# Designing a minibinder for an IS200/IS605 family transposase

The target is an IS200/IS605 family transposase from Bacillota, or possibly one domain of it.

Target sequence: MDIYQHRRHNKNLLMVHLIFVTKYRKKIVLGDFRDAVKQYLFNTCVKNHWYVKRMETDQDPVHILLQYNPTDSITRIVSILKQHSTYLSWQQHSALLEQHYWKKHVLWSDSYFAASIGTVSQAVIERYIENQG

Starting binder: MEDFFELFEDLFDEFLEIFDEEDDDDTFEKMAELAKKVAKKLKKKLSEDDDGENEVTVELVFSRGDKRKIRVVVR

Folding the sequences together gives this model.
């Protein structure tokens, strides 16, 4: 039994709060684009086996609470989420984005906030891998 | 799980307020103090659940001129 599964009453051990903001805090994450961005981020999490517990957005910030795996790094999670959502946003919503970003295909500020909870040790990693089989 | 999201709501507003300020020496210090505040609140919350030796890590990457990274770890 994975000891991290018994930690809190809500049984979530490796949790991270992420906050992204749009480059230059452009207030563009609204309407159809807001729905699309949330879907791109959610689908990316599903592909990587990250469980989205909650995702909120308000025109320029996105706040994600997700459960991740002991073998993940927060830096890698952030990189993947930003890269994939940026690529898809420019693929599907370039007319909107061109009004705000002229030189490069960007969406998110390089800045981010991440707060994670949990202890990752060699023993925990080994037990996680064994329990995957 | 809702506990952790609600814990961050107030701190989330504080992050955005600091992020909106003019970039100066005080901005980095304010972000560092925010990271410490978040780490302490998370550690206190974990101690209430009797979880033993938990590590709380807060990372802020701030890029509004110079790219700076703040990492606070509470054991």

All structures and binding outcomes here come from computation, and none is measured.

## The first helix and the pairing strand

Does the Glu9→Lys + Phe15→Ile variant gain or lose affinity compared with the starting binder? It gains predicted affinity and becomes the parent, the design on which further substitutions are made. Both positions lie in the binder's first helix. Ile15 rests against target Ile19 and Phe113 as the larger ring did, while position 9 has no lasting contact with either charge. Binder Phe19 trades target Arg25 for Tyr112. Neither substitution can be credited alone.

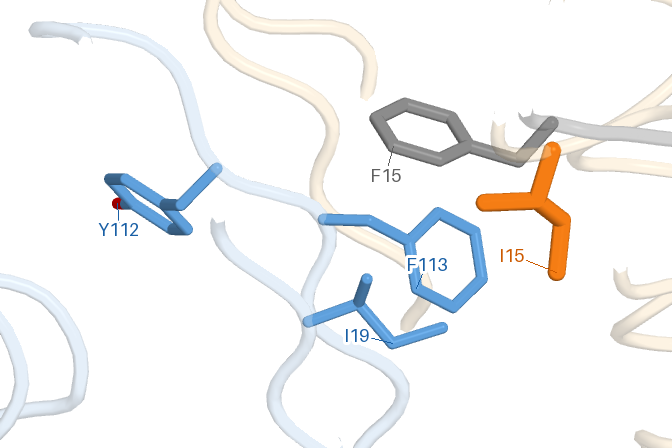
Phe15→Ile, with the old side chain gray, the new one orange, and target Ile19, Tyr112 and Phe113 blue. Only one of the repeated predictions is pictured each time, with dashes for its possible hydrogen bonds; some don't hold up in repeat predictions, and the text doesn't count them.

Is this binder improved by Ser63→Asp? It appears not; predicted binding is about the same, and the parent stays. In the binder's first strand, Ser63 only grazes target Asp110 and Ser111. The pose shifts, and Asp63 makes a backbone hydrogen bond to Ser111 but brings its negative charge close to Asp110. The two effects may cancel.

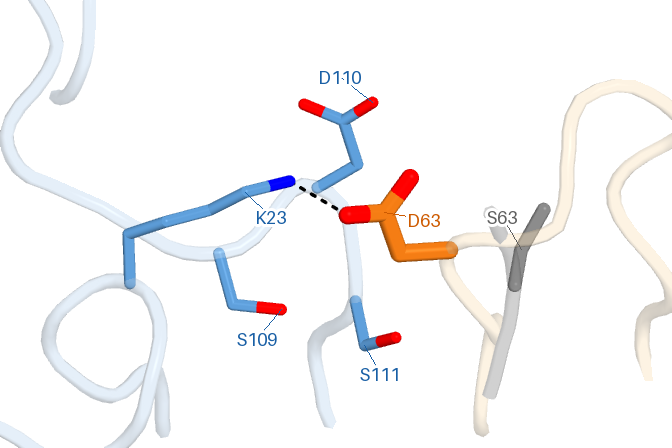
Ser63→Asp beside target Lys23, Ser109, Asp110 and Ser111.

Would you keep the Phe5→Tyr + Asp20→Leu variant or drop it? Drop it; predicted binding suffers. In the first helix, Tyr5 retains target His17, Arg54 and Glu56 but loses His63 and Leu65. Leu20 touches target Arg25 but, being uncharged, cannot form the salt bridge that aspartate made. Either loss could be responsible.

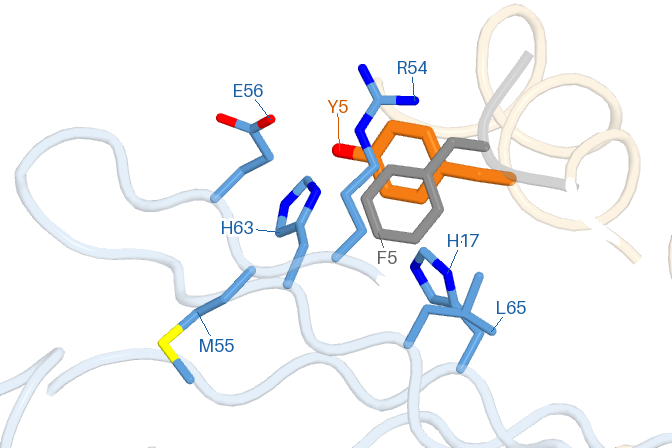
Phe5→Tyr among target His17, Arg54, Glu56, His63 and Leu65.

Is binding preserved, improved or reduced following Glu55→Leu? Preserved, by prediction, so the parent stands. In the loop before the binder's first strand, Glu55 pairs its backbone with target Gly118 and hydrogen-bonds to Thr119. Leucine only skims this stretch, which suggests that those bonds contribute little.

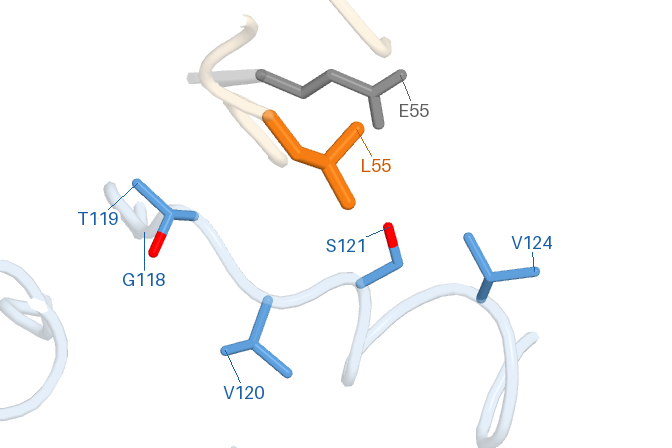
Glu55→Leu near target Gly118, Thr119 and Val120.

## The hydrophobic face of the target's sheet

Where does the Phe19→Gln + Asn54→Ile variant land relative to the parent? Below it in predicted binding, so it is dropped. Phe19, late in the binder's first helix, lies against target Ile19, Val21, Ser111, Tyr112 and Phe113, while binder Asn54, in a loop, hardly reaches the target. The variant cannot be placed reliably, so its contacts offer no explanation. A polar amide may suit that largely hydrophobic patch poorly, but this pair cannot separate the two effects.

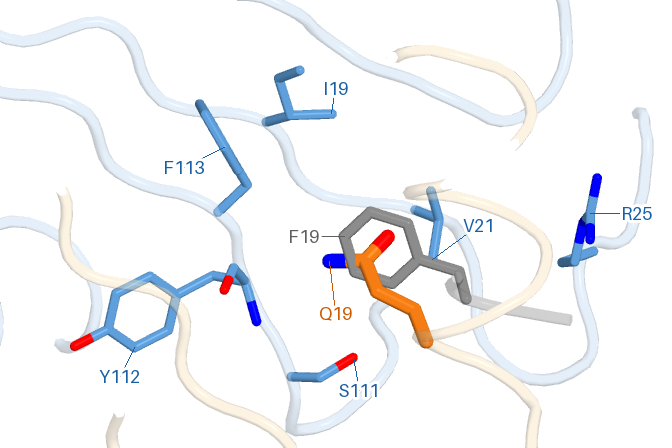
Phe19→Gln with target Ile19, Val21, Ser111, Tyr112 and Phe113.

Does the Phe12→Ile variant gain or lose affinity compared with the parent? Neither; predicted affinity is conserved, and Phe12 stays. This first-helix ring touches target Ile19 and Pro61, whereas the shorter isoleucine has no consistent partner. Binder Leu16 picks up target Arg25, perhaps making up the difference.

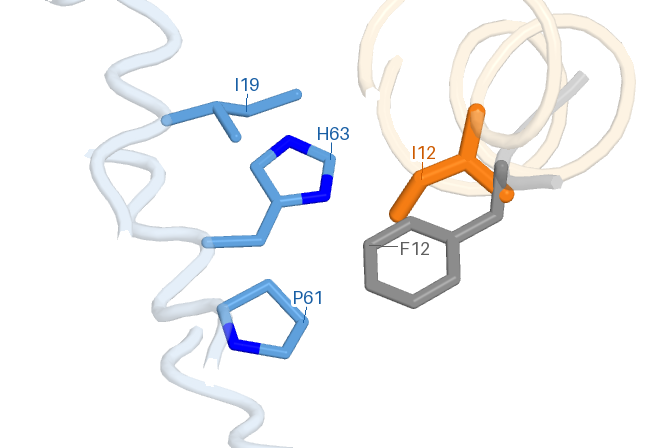
Phe12→Ile facing target Ile19, Pro61 and His63.

Is the binder improved by Phe19→Tyr + Glu55→Gln? It appears not; modelled binding worsens, and neither is kept. Tyr19 hydrogen-bonds to the backbone of target Phe113, but the pose shifts and the ring stops packing against target Ile19, Tyr112 and Phe113. Gln55 holds the backbone bond to target Gly118 and loses the bond to Thr119. Since position 55 tolerates leucine, the tyrosine is the likelier cause, though it is not tested alone.

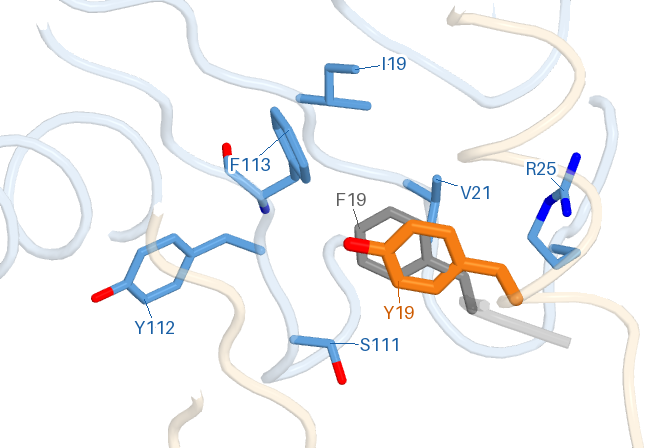
Phe19→Tyr with target Ile19, Val21, Ser111, Tyr112 and Phe113.

Would you keep the Leu60→Ile variant or drop it? Either way; computed binding hardly shifts, and the parent retains leucine. Both isomers reach from the binder's first strand to target Phe113, so moving the branch point seems to matter little.

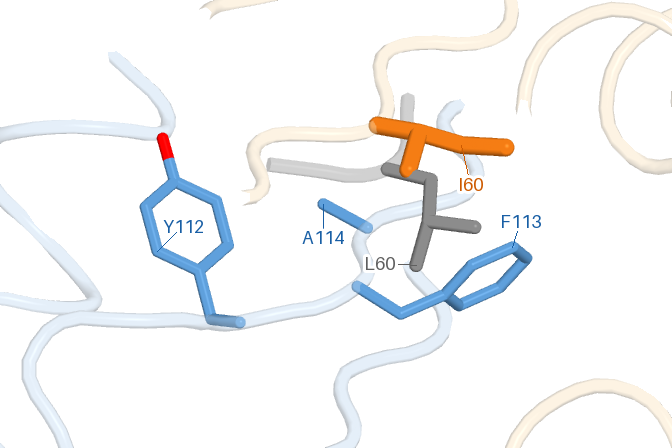
Leu60→Ile beside target Tyr112, Phe113 and Ala114.

Is binding preserved, improved or reduced following Phe4→Ser? Improved, according to the prediction, and this variant becomes the parent. Early in the first helix, Phe4 leans on target His17 and Ile117. Serine gives up that packing and hydrogen-bonds to His17 instead. A small polar partner may suit the histidine better than a bulky ring does.

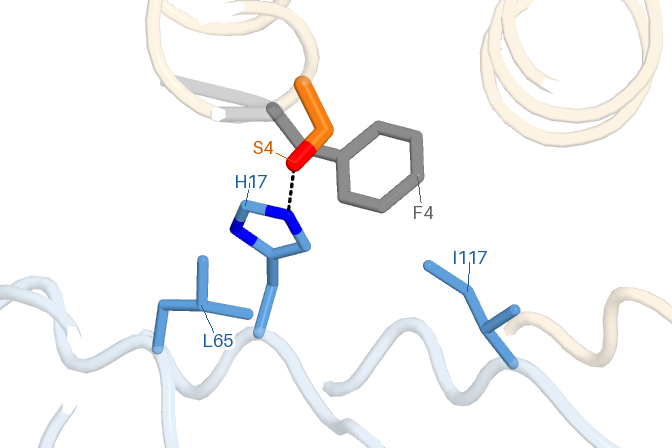
Phe4→Ser near target His17, Leu65 and Ile117.

Where does the Phe8→Tyr + Asp20→Gln variant land relative to the parent? Below it in computed binding, so it is set aside. In the first helix, Tyr8 keeps target His17, His63 and Phe113 but exchanges Ile19 for Ala115. Neutral Gln20 touches target Arg25 without a salt bridge. Both variants that remove Asp20 fare worse, but both also add a tyrosine, leaving the cause open.

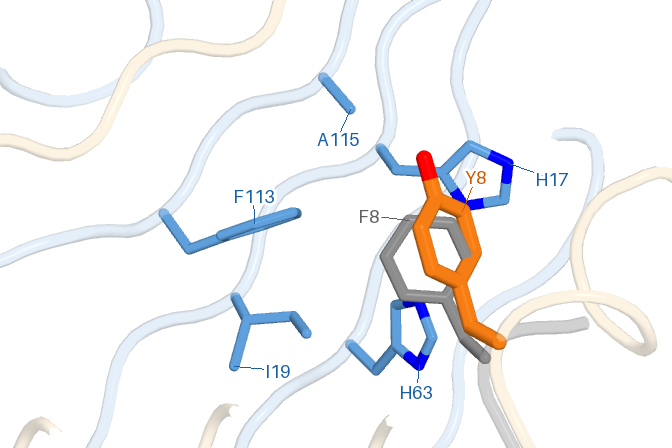
Phe8→Tyr among target His17, Ile19, His63, Phe113 and Ala115.

## The strand edge and the cluster around target Phe113

Does the Glu59→Ile variant gain or lose affinity compared with the parent? It gains predicted affinity and is carried forward as the parent. In the binder's first strand, Glu59 pairs its backbone with target Ala114. Ile59 pairs with target Ser116 instead, suggesting that the strands slide by two residues, and its side chain meets target Tyr128. Binder Lys9 also forms a salt bridge with target Glu56. Isoleucine is hydrophobic and favors strands, which may stabilize this alignment.

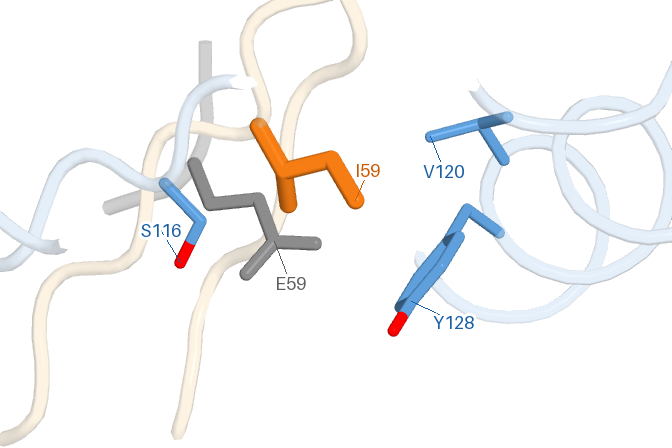
Glu59→Ile with target Ser116, Val120 and Tyr128, the old binder overlaid on the new pose.

Is the binder improved by Leu60→Phe? It appears not; predicted binding weakens, and leucine stays. Either side chain at this strand position touches target Phe113 and Ala115, but with the ring present, binder Phe8 and Met31 both lose contact with Phe113. The extra bulk may crowd out its neighbors.

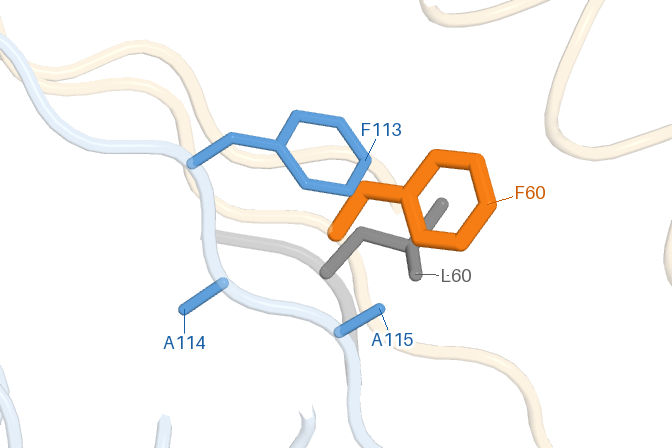
Leu60→Phe against target Phe113, Ala114 and Ala115.

Would you keep the Met31→Leu variant or drop it? Either would do; expected binding is much the same, and Met31 remains. From the binder's second helix, both residues reach target Phe113, so a similarly sized hydrophobic side chain seems sufficient.

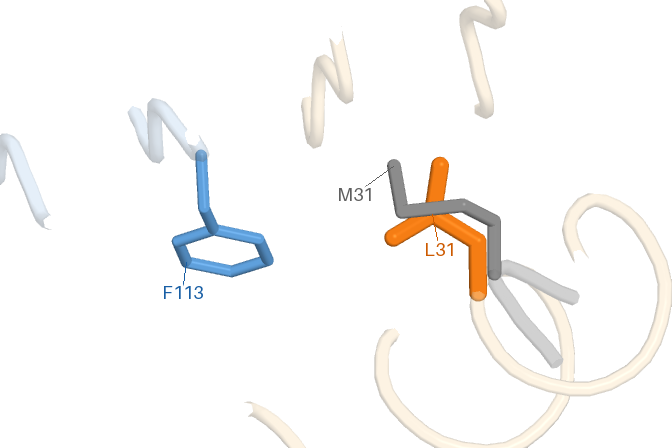
Met31→Leu next to target Phe113.

## The flanking loops and the helix end

Is binding preserved, improved or reduced following Ser63→Gly + Gly65→Lys? Reduced, in the prediction, so the parent stands. In the parent, Ser63 and the loop residue Gly65 make backbone hydrogen bonds with target Tyr112 and Asp110, respectively. Both bonds disappear and the pose moves. Glycine may loosen the strand, or lysine may resist a turn that glycine allows, but the two effects are not separated.

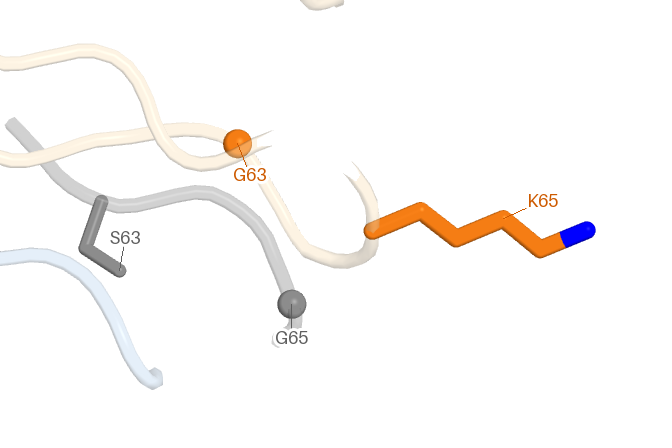
Ser63→Gly + Gly65→Lys, with the old binder overlaid on the new pose and no target residue near enough to draw.

Where does Phe19→Gln alone land relative to the parent? Far below it in predicted binding, and it is discarded. Binder Gln19 hydrogen-bonds to the backbone of target Ile19 and still touches Tyr112 and Phe113, but the ring's packing against target Ile19, Phe20, Val21 and Ser111 is gone. Binder Phe62 also loses target Ser111 and Tyr112. A hydrogen bond seems a poor replacement for such broad coverage.

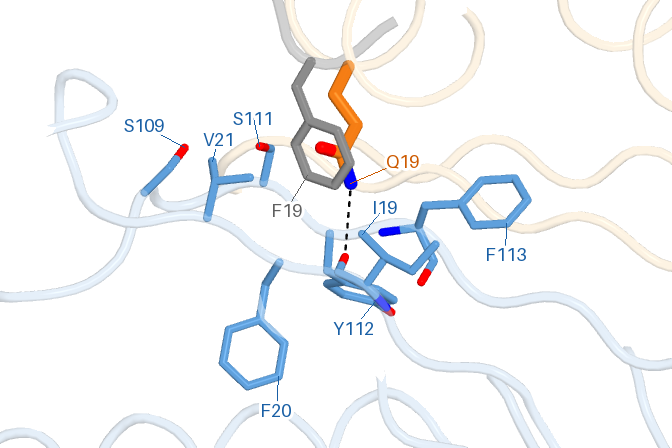
Phe19→Gln among target Ile19, Phe20, Val21, Ser111, Tyr112 and Phe113.

Does the Asn54→Ile variant gain or lose affinity compared with the parent? It loses a great deal of predicted affinity and is dropped. Binder Asn54 has no stable target contact, and isoleucine merely brushes target Ile117 and Gly118. Yet the pose shifts, the Lys9 salt bridge breaks, and binder Phe19 loses target Phe20 and Phe113. Local contacts do not explain so large a loss; asparagine may support a loop shape that isoleucine cannot adopt.

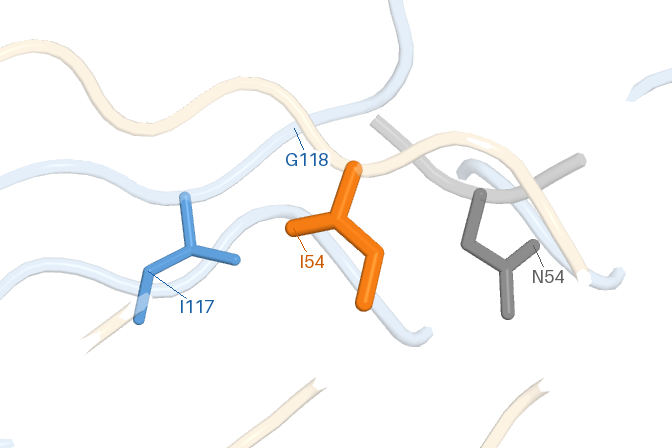
Asn54→Ile near target Ile117 and Gly118, the old binder overlaid on the new pose.

## The whole interface

The best design carries Phe4→Ser + Glu9→Lys + Phe15→Ile + Glu59→Ile. It is predicted to bind far better than the starting binder, with a confidently modelled interface.

Final binder: MEDSFELFKDLFDEILEIFDEEDDDDTFEKMAELAKKVAKKLKKKLSEDDDGENEVTVILVFSRGDKRKIRVVVR

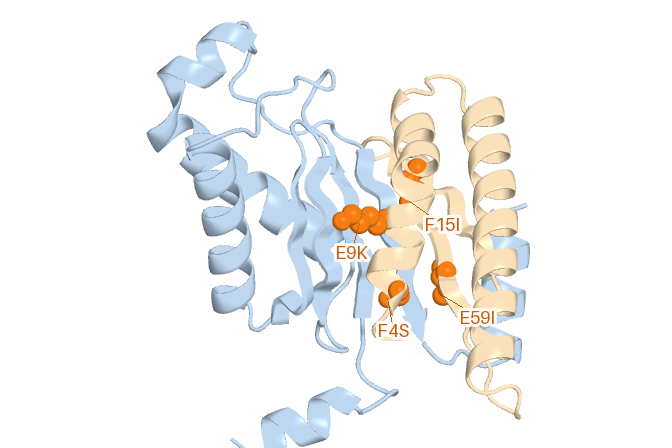
The final complex, with the target pale blue, the binder pale orange and the side chains that differ from the start as orange spheres.

What does this target want from a binder? The predictions favor a helix that covers target Ile19, Val21 and Phe113, alongside a strand whose backbone pairs with the target from Tyr112 to Gly118. On the binder, the clearest preferences are phenylalanine at 19, a small polar serine at 4 facing target His17, and a hydrophobic isoleucine at 59 facing target Tyr128. Medium-sized hydrophobic side chains suit positions 15, 31 and 60 around target Phe113, while positions 12 and 55 show some tolerance.

On the weaker evidence of paired substitutions, the predictions also favor keeping binder Phe5, Phe8, Ser63 and Gly65, along with Lys9 and Asp20 for their salt bridges to target Glu56 and Arg25. They argue against glutamine at binder position 19, a bulky ring at 60, and isoleucine in place of Asn54, which matters despite having no steady contact with the target.